Designing a minibinder against a DUF5615 family PIN-like protein

The target was a DUF5615 family PIN-like protein from the Patescibacteria group, possibly a single domain of the full protein.

Target sequence: MKFLFDENIGWRVVEFFKMQDYDIKSALDELRGESDKKILKIAYQEKRIIVTLDKDFCSFIFKDFIHCHGVILLRLSNESQENIINALKNVLENTGDELHGSFLVVNDDNVRIRKI

The starting binder, 83 residues long: QKLSKEEKELADYLIDFSFGIYLEDGKLYLAYILDGEGISKIELTREELEEFIKIYREYKEDEDIAEKAFDKLTRELIEKRAQ

Backbone model:
């Protein structure tokens, strides 16, 4: 399962999941300055689930119907890298293969899932 | 036209439930996800948008109730278009 982490996801989060053998493309490291539409296109071409903190990023998916292999939107009150790691670990452990082709919203209290 | 402040707050709130509300070419849309059928959209009237606003005003602090109400309203609107 492959992921694209948006620019707002810091290097410690990226490094943690790469060390867990996840296939991660980091927009911060690899796509700096690219438009959101370009990032979405790359994620689709490479069969990557998008992980993002940015709700405005998701508007391109809803408004422009840009194809995706899944989205994890993090809506956390505490956006420290440690808290992001903990939230993503919980999602990956509890959701498994359902992540593929799903739109997830992760807040402090719960995870909401819709199959695309 | 433009969305009011409260309508923008609703649109932001609805993202948590995988709905999008937006304007495109002066028309108001609801984007939604039904299980396994992809992302779809319907055009909303202002009266229909007001129904979403009423749910938001009443239930925004009770997210499980709000989600069920938004889902129910959305399915009713989809059925209305199919007639």
């Amino acid at each position: 399962m492959k992921f694209l982490f948006d620019e707002n996801i810091g290097w410690r989060v990226v490094e943690f999941f790469k060390m867990q053998d996840y296939d991660i493309k980091s927009a911060l490291d690899e796509l700096r300055g690219e438009s959101d539409k370009k990032i979405l296109k790359i994620a689709y071409q490479e069969k990557r689930i998008i992980v993002t903190l940015d709700k405005d990023f998701c508007s391109f998916i809803f408004k422009d119907f840009i194809h995706c292999h899944g989205v994890i939107l993090l809506r956390l009150s505490n956006e420290s890298q440690e808290n992001i790691i903990n939230a993503l670990k919980n999602v990956l452990e509890n959701t498994g293969d359902e992540l593929h082709g799903s739109f997830l919203v992760v807040n402090d209290d719960n995870v909401r899932i819709r199959k695309i | 036209q433009k969305l009011s402040k409260e309508e923008k707050e609703l649109a932001d709130y609805l993202i948590d439930f995988s709905f999008g509300i937006y304007l495109e070419d002066g028309k108001l849309y609801l984007a939604y996800i039904l299980d396994g059928e992809g992302i779809s959209k319907i055009e909303l009237t202002r009266e229909e948008l007001e129904e979403f606003i009423k749910i938001y005003r009443e239930y925004k602090e009770d997210e499980d109730i709000a989600e069920k109400a938004f889902d129910k309203l959305t399915r009713e609107l989809i059925e209305k278009r199919a007639q």

The site on the target combined a helical stretch, bearing Lys55, Cys58, Ser59, Ile61, Phe62 and Lys63, with strands bearing Phe103, Val105, Arg112, Arg114 and Lys115. Loops added Phe65, Arg75, Asn107 and Ile116. The surface thus mixed hydrophobic side chains with positive charges. All structures and binding effects described here were inferred by computation, and none was observed experimentally. Each trial altered the current lead, the best design up to that point, and was compared with it.

1. Tyrosine in place of the binder's Phe19, with isoleucine in place of Ala31, likely left complex formation unaffected. Loop residue 19 still only grazed the target's Phe62 and Arg114, and strand residue 31 still rested on Phe62. Nearby backbone hydrogen bonds shifted, but the larger side chains found no new partners, and neither was kept.

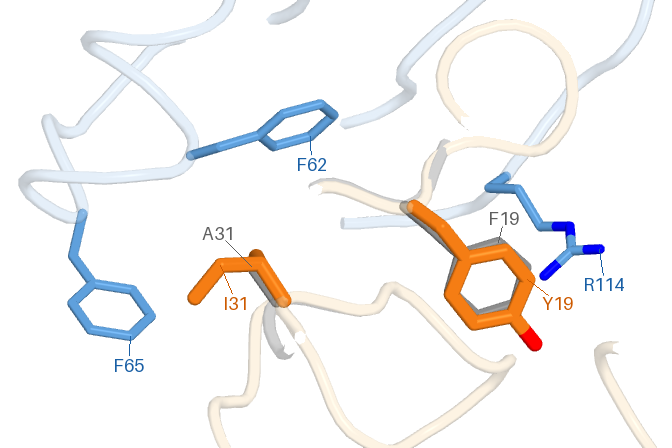
Tyrosine in place of Phe19 and isoleucine in place of Ala31 near target Phe62, Phe65 and Arg114, with old side chains gray, new ones orange and target residues blue. Only one of the repeated predictions is pictured each time, with dashes for its possible hydrogen bonds; the text counts only contacts that most of the models share.

2. With glutamine in place of the binder's Glu37, predicted binding was about the same. Either side chain merely brushed the target's Ile116 from the third strand, so the charge apparently mattered little. The current lead stood.

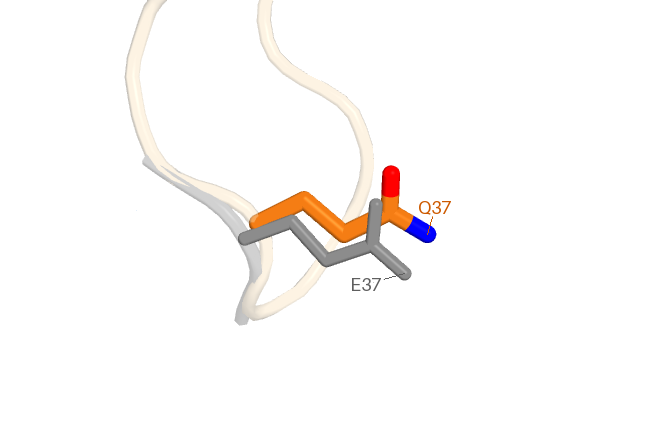
Glutamine in place of Glu37, with no target residue close enough to draw.

3. For leucine in place of the binder's Asp35 and asparagine in place of Gly36, the computed change in binding was a decrease. Leu35 gained contact with the target's Lys115, but loop residue 36 lost its backbone hydrogen bond to that lysine. Glycine allows backbone shapes that other residues resist, which may explain the cost, although the replacements were not separated. Both were dropped.

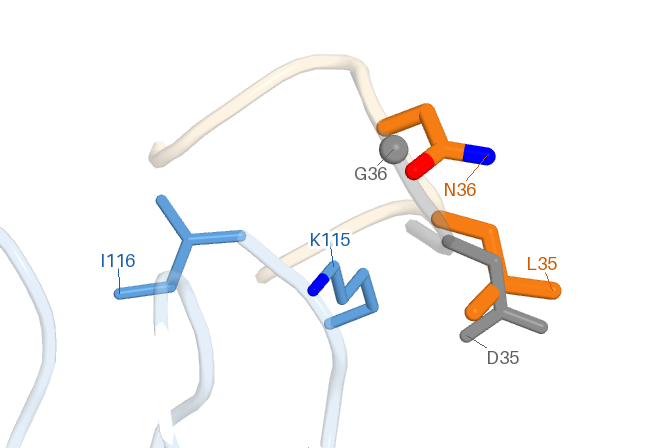
Leucine in place of Asp35 and asparagine in place of Gly36, beside target Lys115 and Ile116.

4. With isoleucine in place of the binder's Glu63, predicted affinity held. This third-helix position exchanged a salt bridge to the target's Arg112 for nonpolar contact with it. The binder's Asp64 and Glu67 also paired with that arginine, perhaps making Glu63 dispensable. The replacement was not adopted.

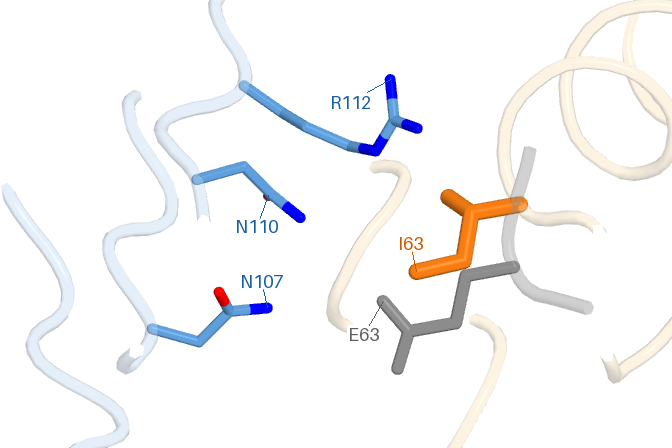
Isoleucine in place of Glu63, near target Asn107, Asn110 and Arg112.

5. Glutamate in place of the binder's Lys41, with tyrosine in place of Glu67, likely disfavored complex formation strongly. Residue 41 still lay against the target's Phe65. Tyr67 touched and hydrogen-bonded to the target's Arg114, but the salt bridges to Arg112 and Arg114 were gone, and the binder's own Arg75 came close to Arg114. Repulsion may have contributed, but neither replacement could be blamed alone, and both were discarded.

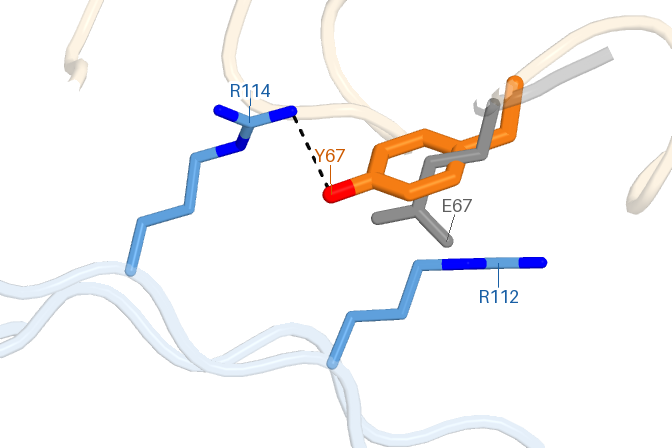
Tyrosine in place of Glu67, with target Arg112 and Arg114.

6. Binding with isoleucine in place of the binder's Tyr22 was expected to be about the same. Both residues leaned on the target's Lys63 from the first strand, suggesting that this contact did not require a ring. Tyrosine stayed.

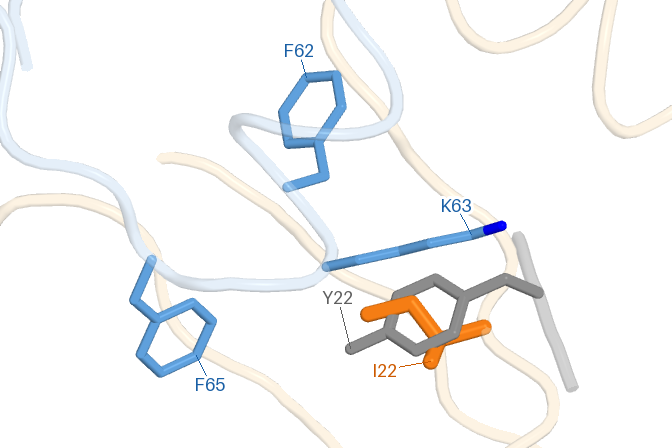
Isoleucine in place of Tyr22, near target Phe62, Lys63 and Phe65.

7. For leucine in place of the binder's Glu37, the modelled change in binding was negligible. The faint contact with the target's Ile116 disappeared, and leucine found no stable partner. As with glutamine, the position seemed peripheral, and the current lead was retained.

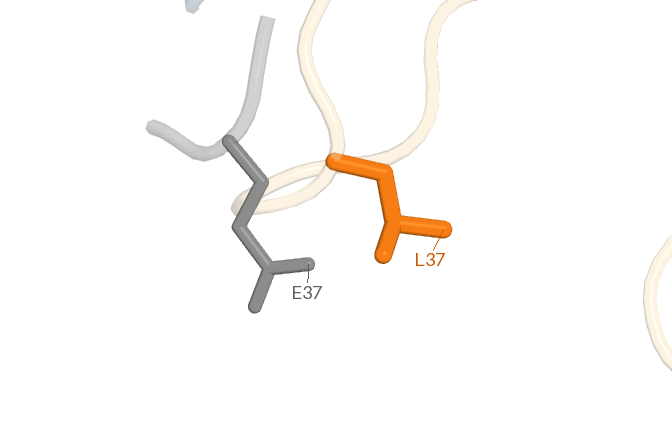
Leucine in place of Glu37, with no target residue near enough to show.

8. With alanine in place of the binder's Ile39, computed affinity held. The isoleucine, on the third strand, had covered the target's Ile61, Phe62 and Phe65, whereas alanine touched Ile116 instead. The contacts did not explain why losing that hydrophobic packing cost so little. Ile39 remained.

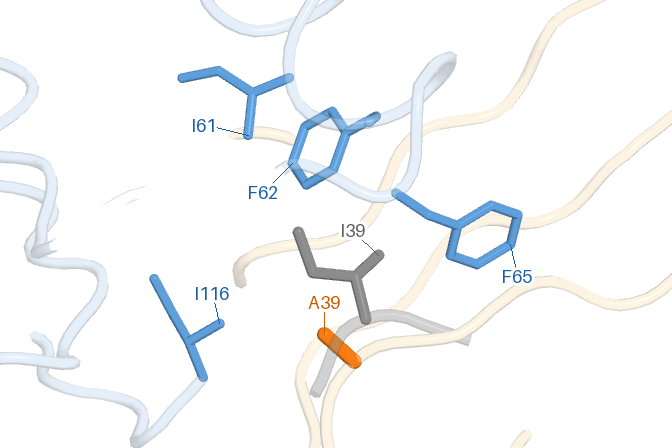
Alanine in place of Ile39, among target Ile61, Phe62, Phe65 and Ile116.

9. Tryptophan in place of the binder's Asp35, with valine in place of Gly38, likely disfavored complex formation severely. The original residues had lightly touched the target's Lys115 and Ile116, respectively. The variant could not be placed reliably on the target, so its contacts were unknown. Added bulk may have disturbed the loop and adjoining strand, and the pair was rejected.

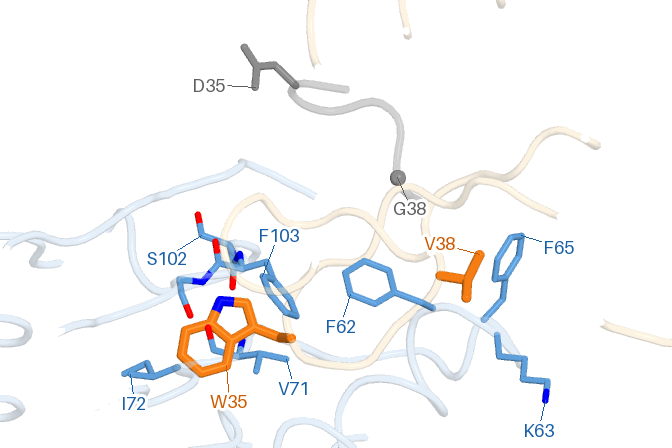
Tryptophan in place of Asp35 and valine in place of Gly38, laid onto the earlier design's pose, with target residues including Phe62, Phe65 and Phe103.

10. Binding with glutamate in place of the binder's Asp35 was predicted to be about the same. The longer side chain reached further onto the target's Lys115 but formed no salt bridge. Asp35 was retained.

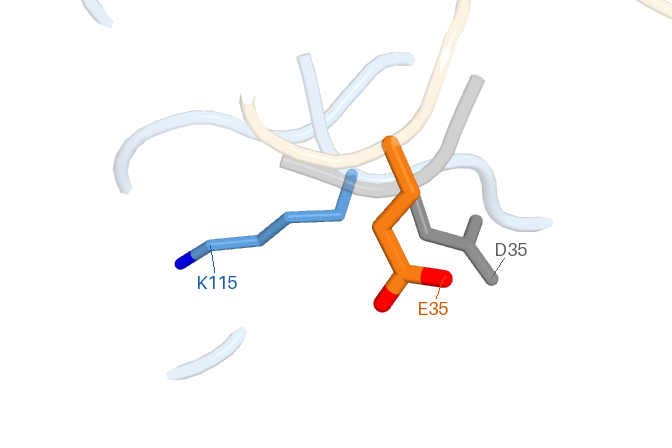
Glutamate in place of Asp35, beside target Lys115.

11. For glutamine in place of the binder's Ser18, the predicted change in binding was an increase. Serine, in the loop after the first helix, had rested on the target's Phe103 and Arg114. Glutamine extended that contact to Val105 and Arg112, and hydrogen-bonded to Arg114 and to the backbone of Phe103 and Arg112. A long amide can both donate and accept hydrogen bonds, and this probably outweighed the loss of some third-helix salt bridges. The variant became the current lead.

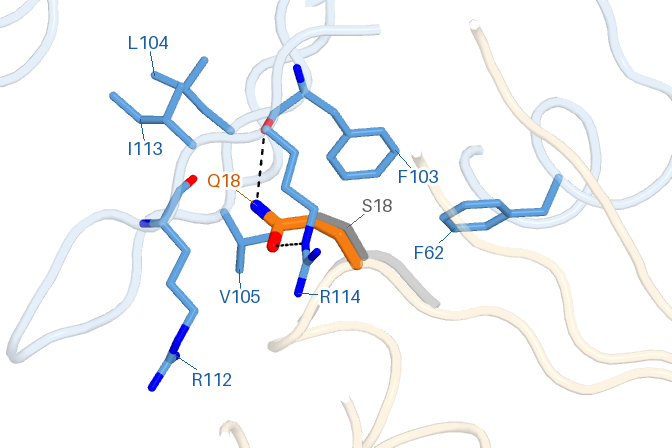
Glutamine in place of Ser18, among target residues including Phe103, Val105, Arg112 and Arg114.

12. With leucine in place of the binder's Gly36, predicted affinity decreased. Side-chain contact with the target's Lys115 replaced the backbone hydrogen bond. That bond had also vanished in trials 1 and 8 without evident cost, so the backbone freedom of glycine may have mattered more than the bond itself. Gly36 was kept.

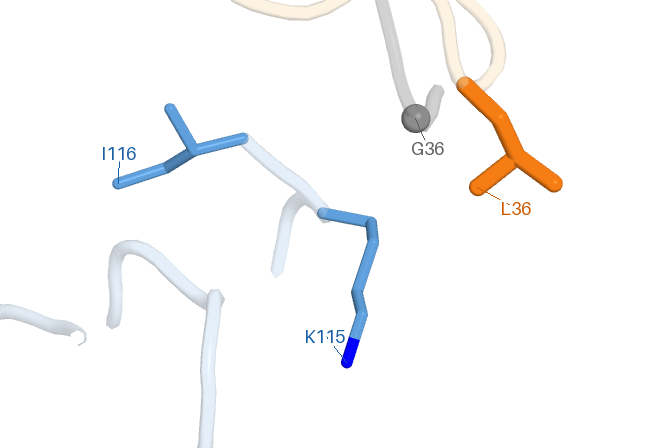
Leucine in place of Gly36, near target Lys115 and Ile116.

13. Asparagine in place of the binder's Asp16 likely favored complex formation. At this first-helix position, a salt bridge to the target's Arg75 became a hydrogen bond with close packing. Elsewhere, the binder's Asp64 and Glu67 regained salt bridges to Arg112 and Arg114, and its Ile33 met Ile116 again. A neutral amide costs less to strip of water than a carboxylate, which may have helped. Asn16 joined the current lead.

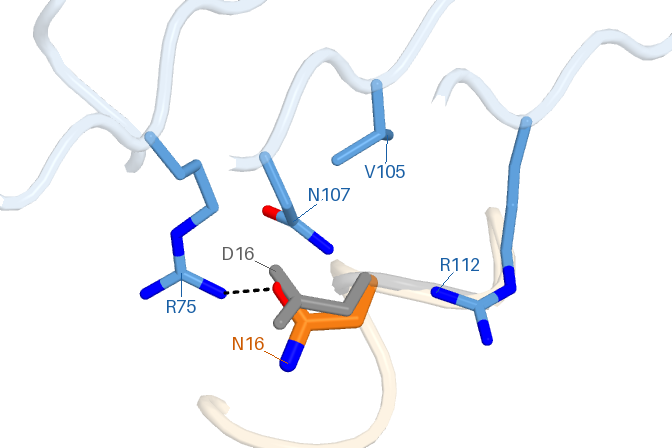
Asparagine in place of Asp16, with target Arg75, Val105, Asn107 and Arg112.

14. Binding with tryptophan in place of the binder's Gly20 was computed to be stronger. Glycine, on the first strand, had scarcely reached the target's Phe62. The indole ring spread across Lys55, Cys58, Ser59 and Phe62, apparently filling vacant space against the target's helix. Trp20 was carried forward.

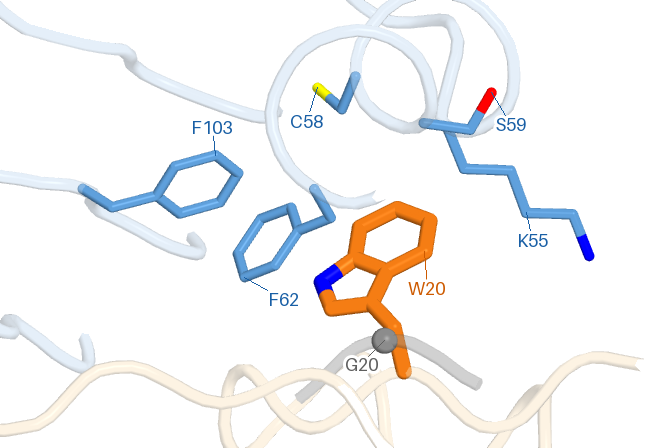
Tryptophan in place of Gly20, with target Lys55, Cys58, Ser59, Phe62 and Phe103.

15. For phenylalanine in place of the binder's Trp20 and leucine in place of Glu67, the expected change in binding was negligible. The smaller ring left the target's Lys55, Cys58 and Ser59 and settled on Phe62 and Phe103. Leu67 gave up the salt bridge to Arg112. Unless the effects cancelled, both were tolerated, which cautioned against attributing trial 5 simply to the lost charge at position 67. Neither was adopted.

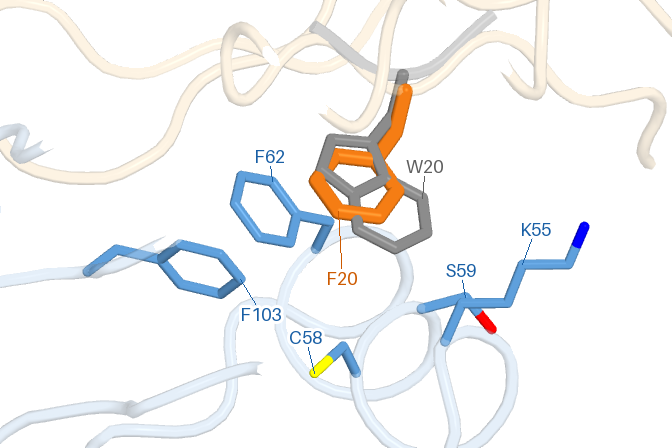
Phenylalanine in place of Trp20, with target Lys55, Cys58, Ser59, Phe62 and Phe103.

16. With leucine in place of the binder's Asp12, modelled affinity decreased. This first-helix residue kept its backbone hydrogen bond to the target's Arg75 and lay against Lys55, but lost its salt bridges to both. Nonpolar contact seemed a poor substitute for a carboxylate between these positive charges, and Asp12 stayed.

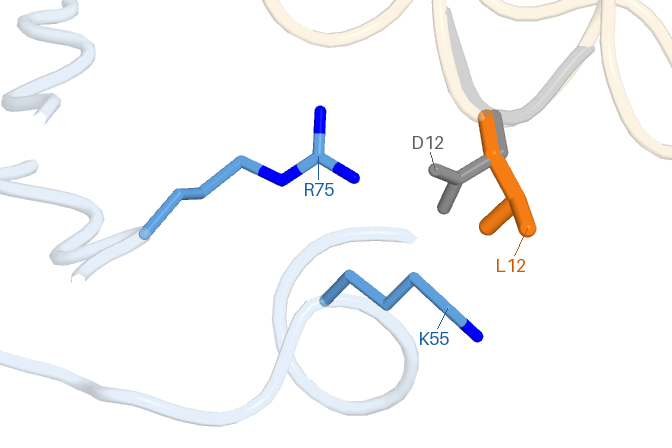
Leucine in place of Asp12, with target Lys55 and Arg75.

17. Valine in place of the binder's Ile15, with tryptophan in place of Tyr22, likely favored complex formation. Residue 15 still met the target's Lys55 and Arg75, and residue 22 still met Lys63, while the binder's Trp20 traded contact with Lys55 for Phe103. That ring may have seated better, but the contacts offered no clear explanation, and neither replacement was tested alone. Both entered the current lead.

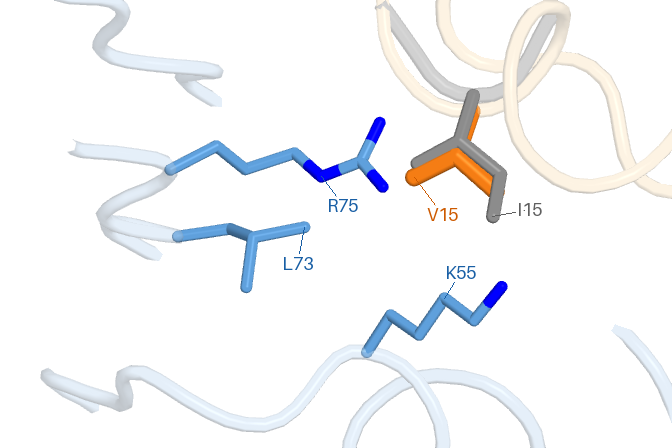
Valine in place of Ile15, near target Lys55, Leu73 and Arg75.

18. Binding with tyrosine in place of the binder's Trp20 was predicted to be about the same. Tyrosine kept the target's Cys58, Ser59 and Phe62, lost Phe103 and hydrogen-bonded to the backbone of Lys55. The binder's Asp12 lost its salt bridge to Lys55, while its Lys41 gained a hydrogen bond to the target's Lys63 backbone. These exchanges apparently balanced, and Trp20 remained.

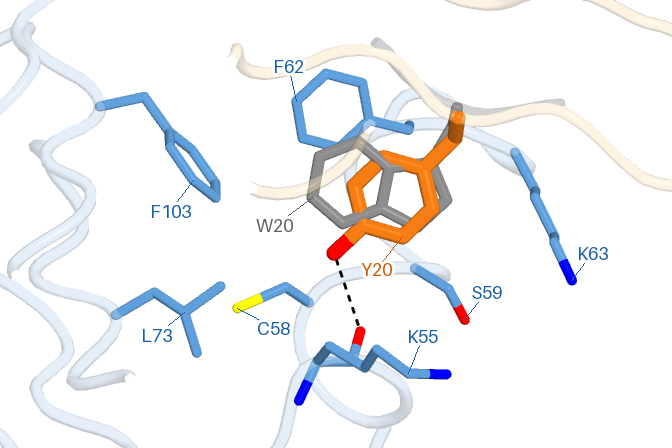
Tyrosine in place of Trp20, among target residues including Lys55, Cys58, Ser59, Phe62 and Phe103.

19. For tryptophan in place of the binder's Phe19 and phenylalanine in place of Gly38, the computed change in binding was a large decrease. The new rings met the target's Arg114 and Ile116, respectively. However, the binder lost the Gly36 backbone bond to Lys115, the Ile39 contact with Phe65 and the Asp64 salt bridge to Arg112. As in trial 9, a side chain at position 38 may have distorted the fit, though it was never isolated. Both replacements were dropped.

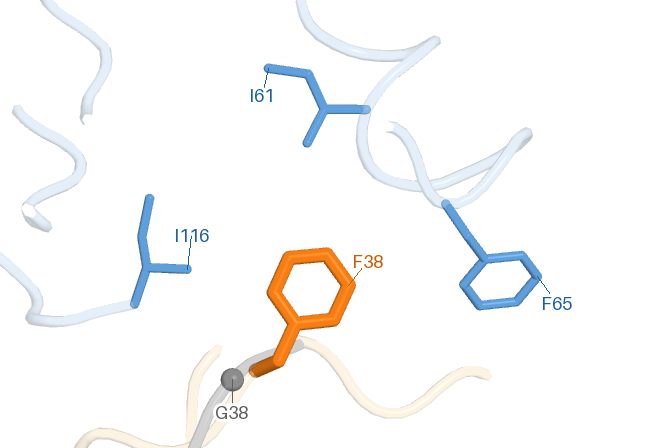
Phenylalanine in place of Gly38, near target Ile61, Phe65 and Ile116.

The best design overall came from trial 17 and carried Val15, Asn16, Gln18, Trp20 and Trp22. Its modelled interface was confident, and it was predicted to bind far better than the starting design.

Final sequence: QKLSKEEKELADYLVNFQFWIWLEDGKLYLAYILDGEGISKIELTREELEEFIKIYREYKEDEDIAEKAFDKLTRELIEKRAQ

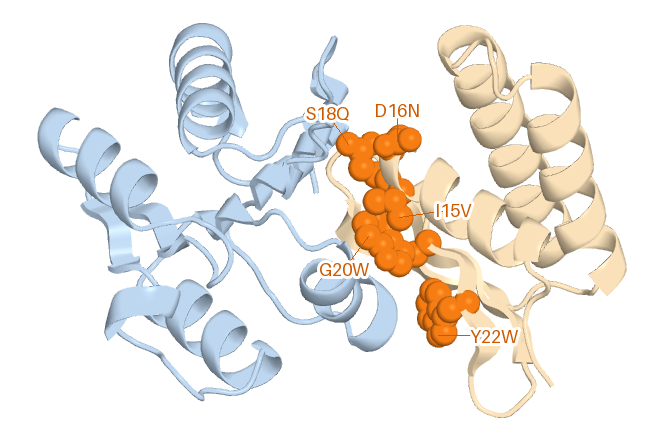
The whole final complex, with the target pale blue, the binder pale orange and side chains that differ from the start as orange spheres.

For this target, the predictions favored an aromatic ring at binder position 20 against the target's Phe62, with tryptophan and tyrosine about equal. They favored glutamine at 18 to hydrogen-bond to the target's strands, asparagine at 16 beside its Arg75 and Asn107, and aspartate at 12 between its Lys55 and Arg75. Valine at 15 and tryptophan at 22 were favored as a pair. The binder's Phe17 and Ile33 and its acidic third helix supplied further contacts around the target's Arg112 and Arg114, although Glu63 was replaceable, as were Glu37 and Ile39 on the third strand.

The predictions argued against leucine at binder position 12 and against replacing Gly36. With less certainty, because those replacements came in pairs, they also argued against bulk at 38 and against combining glutamate at 41 with tyrosine at 67.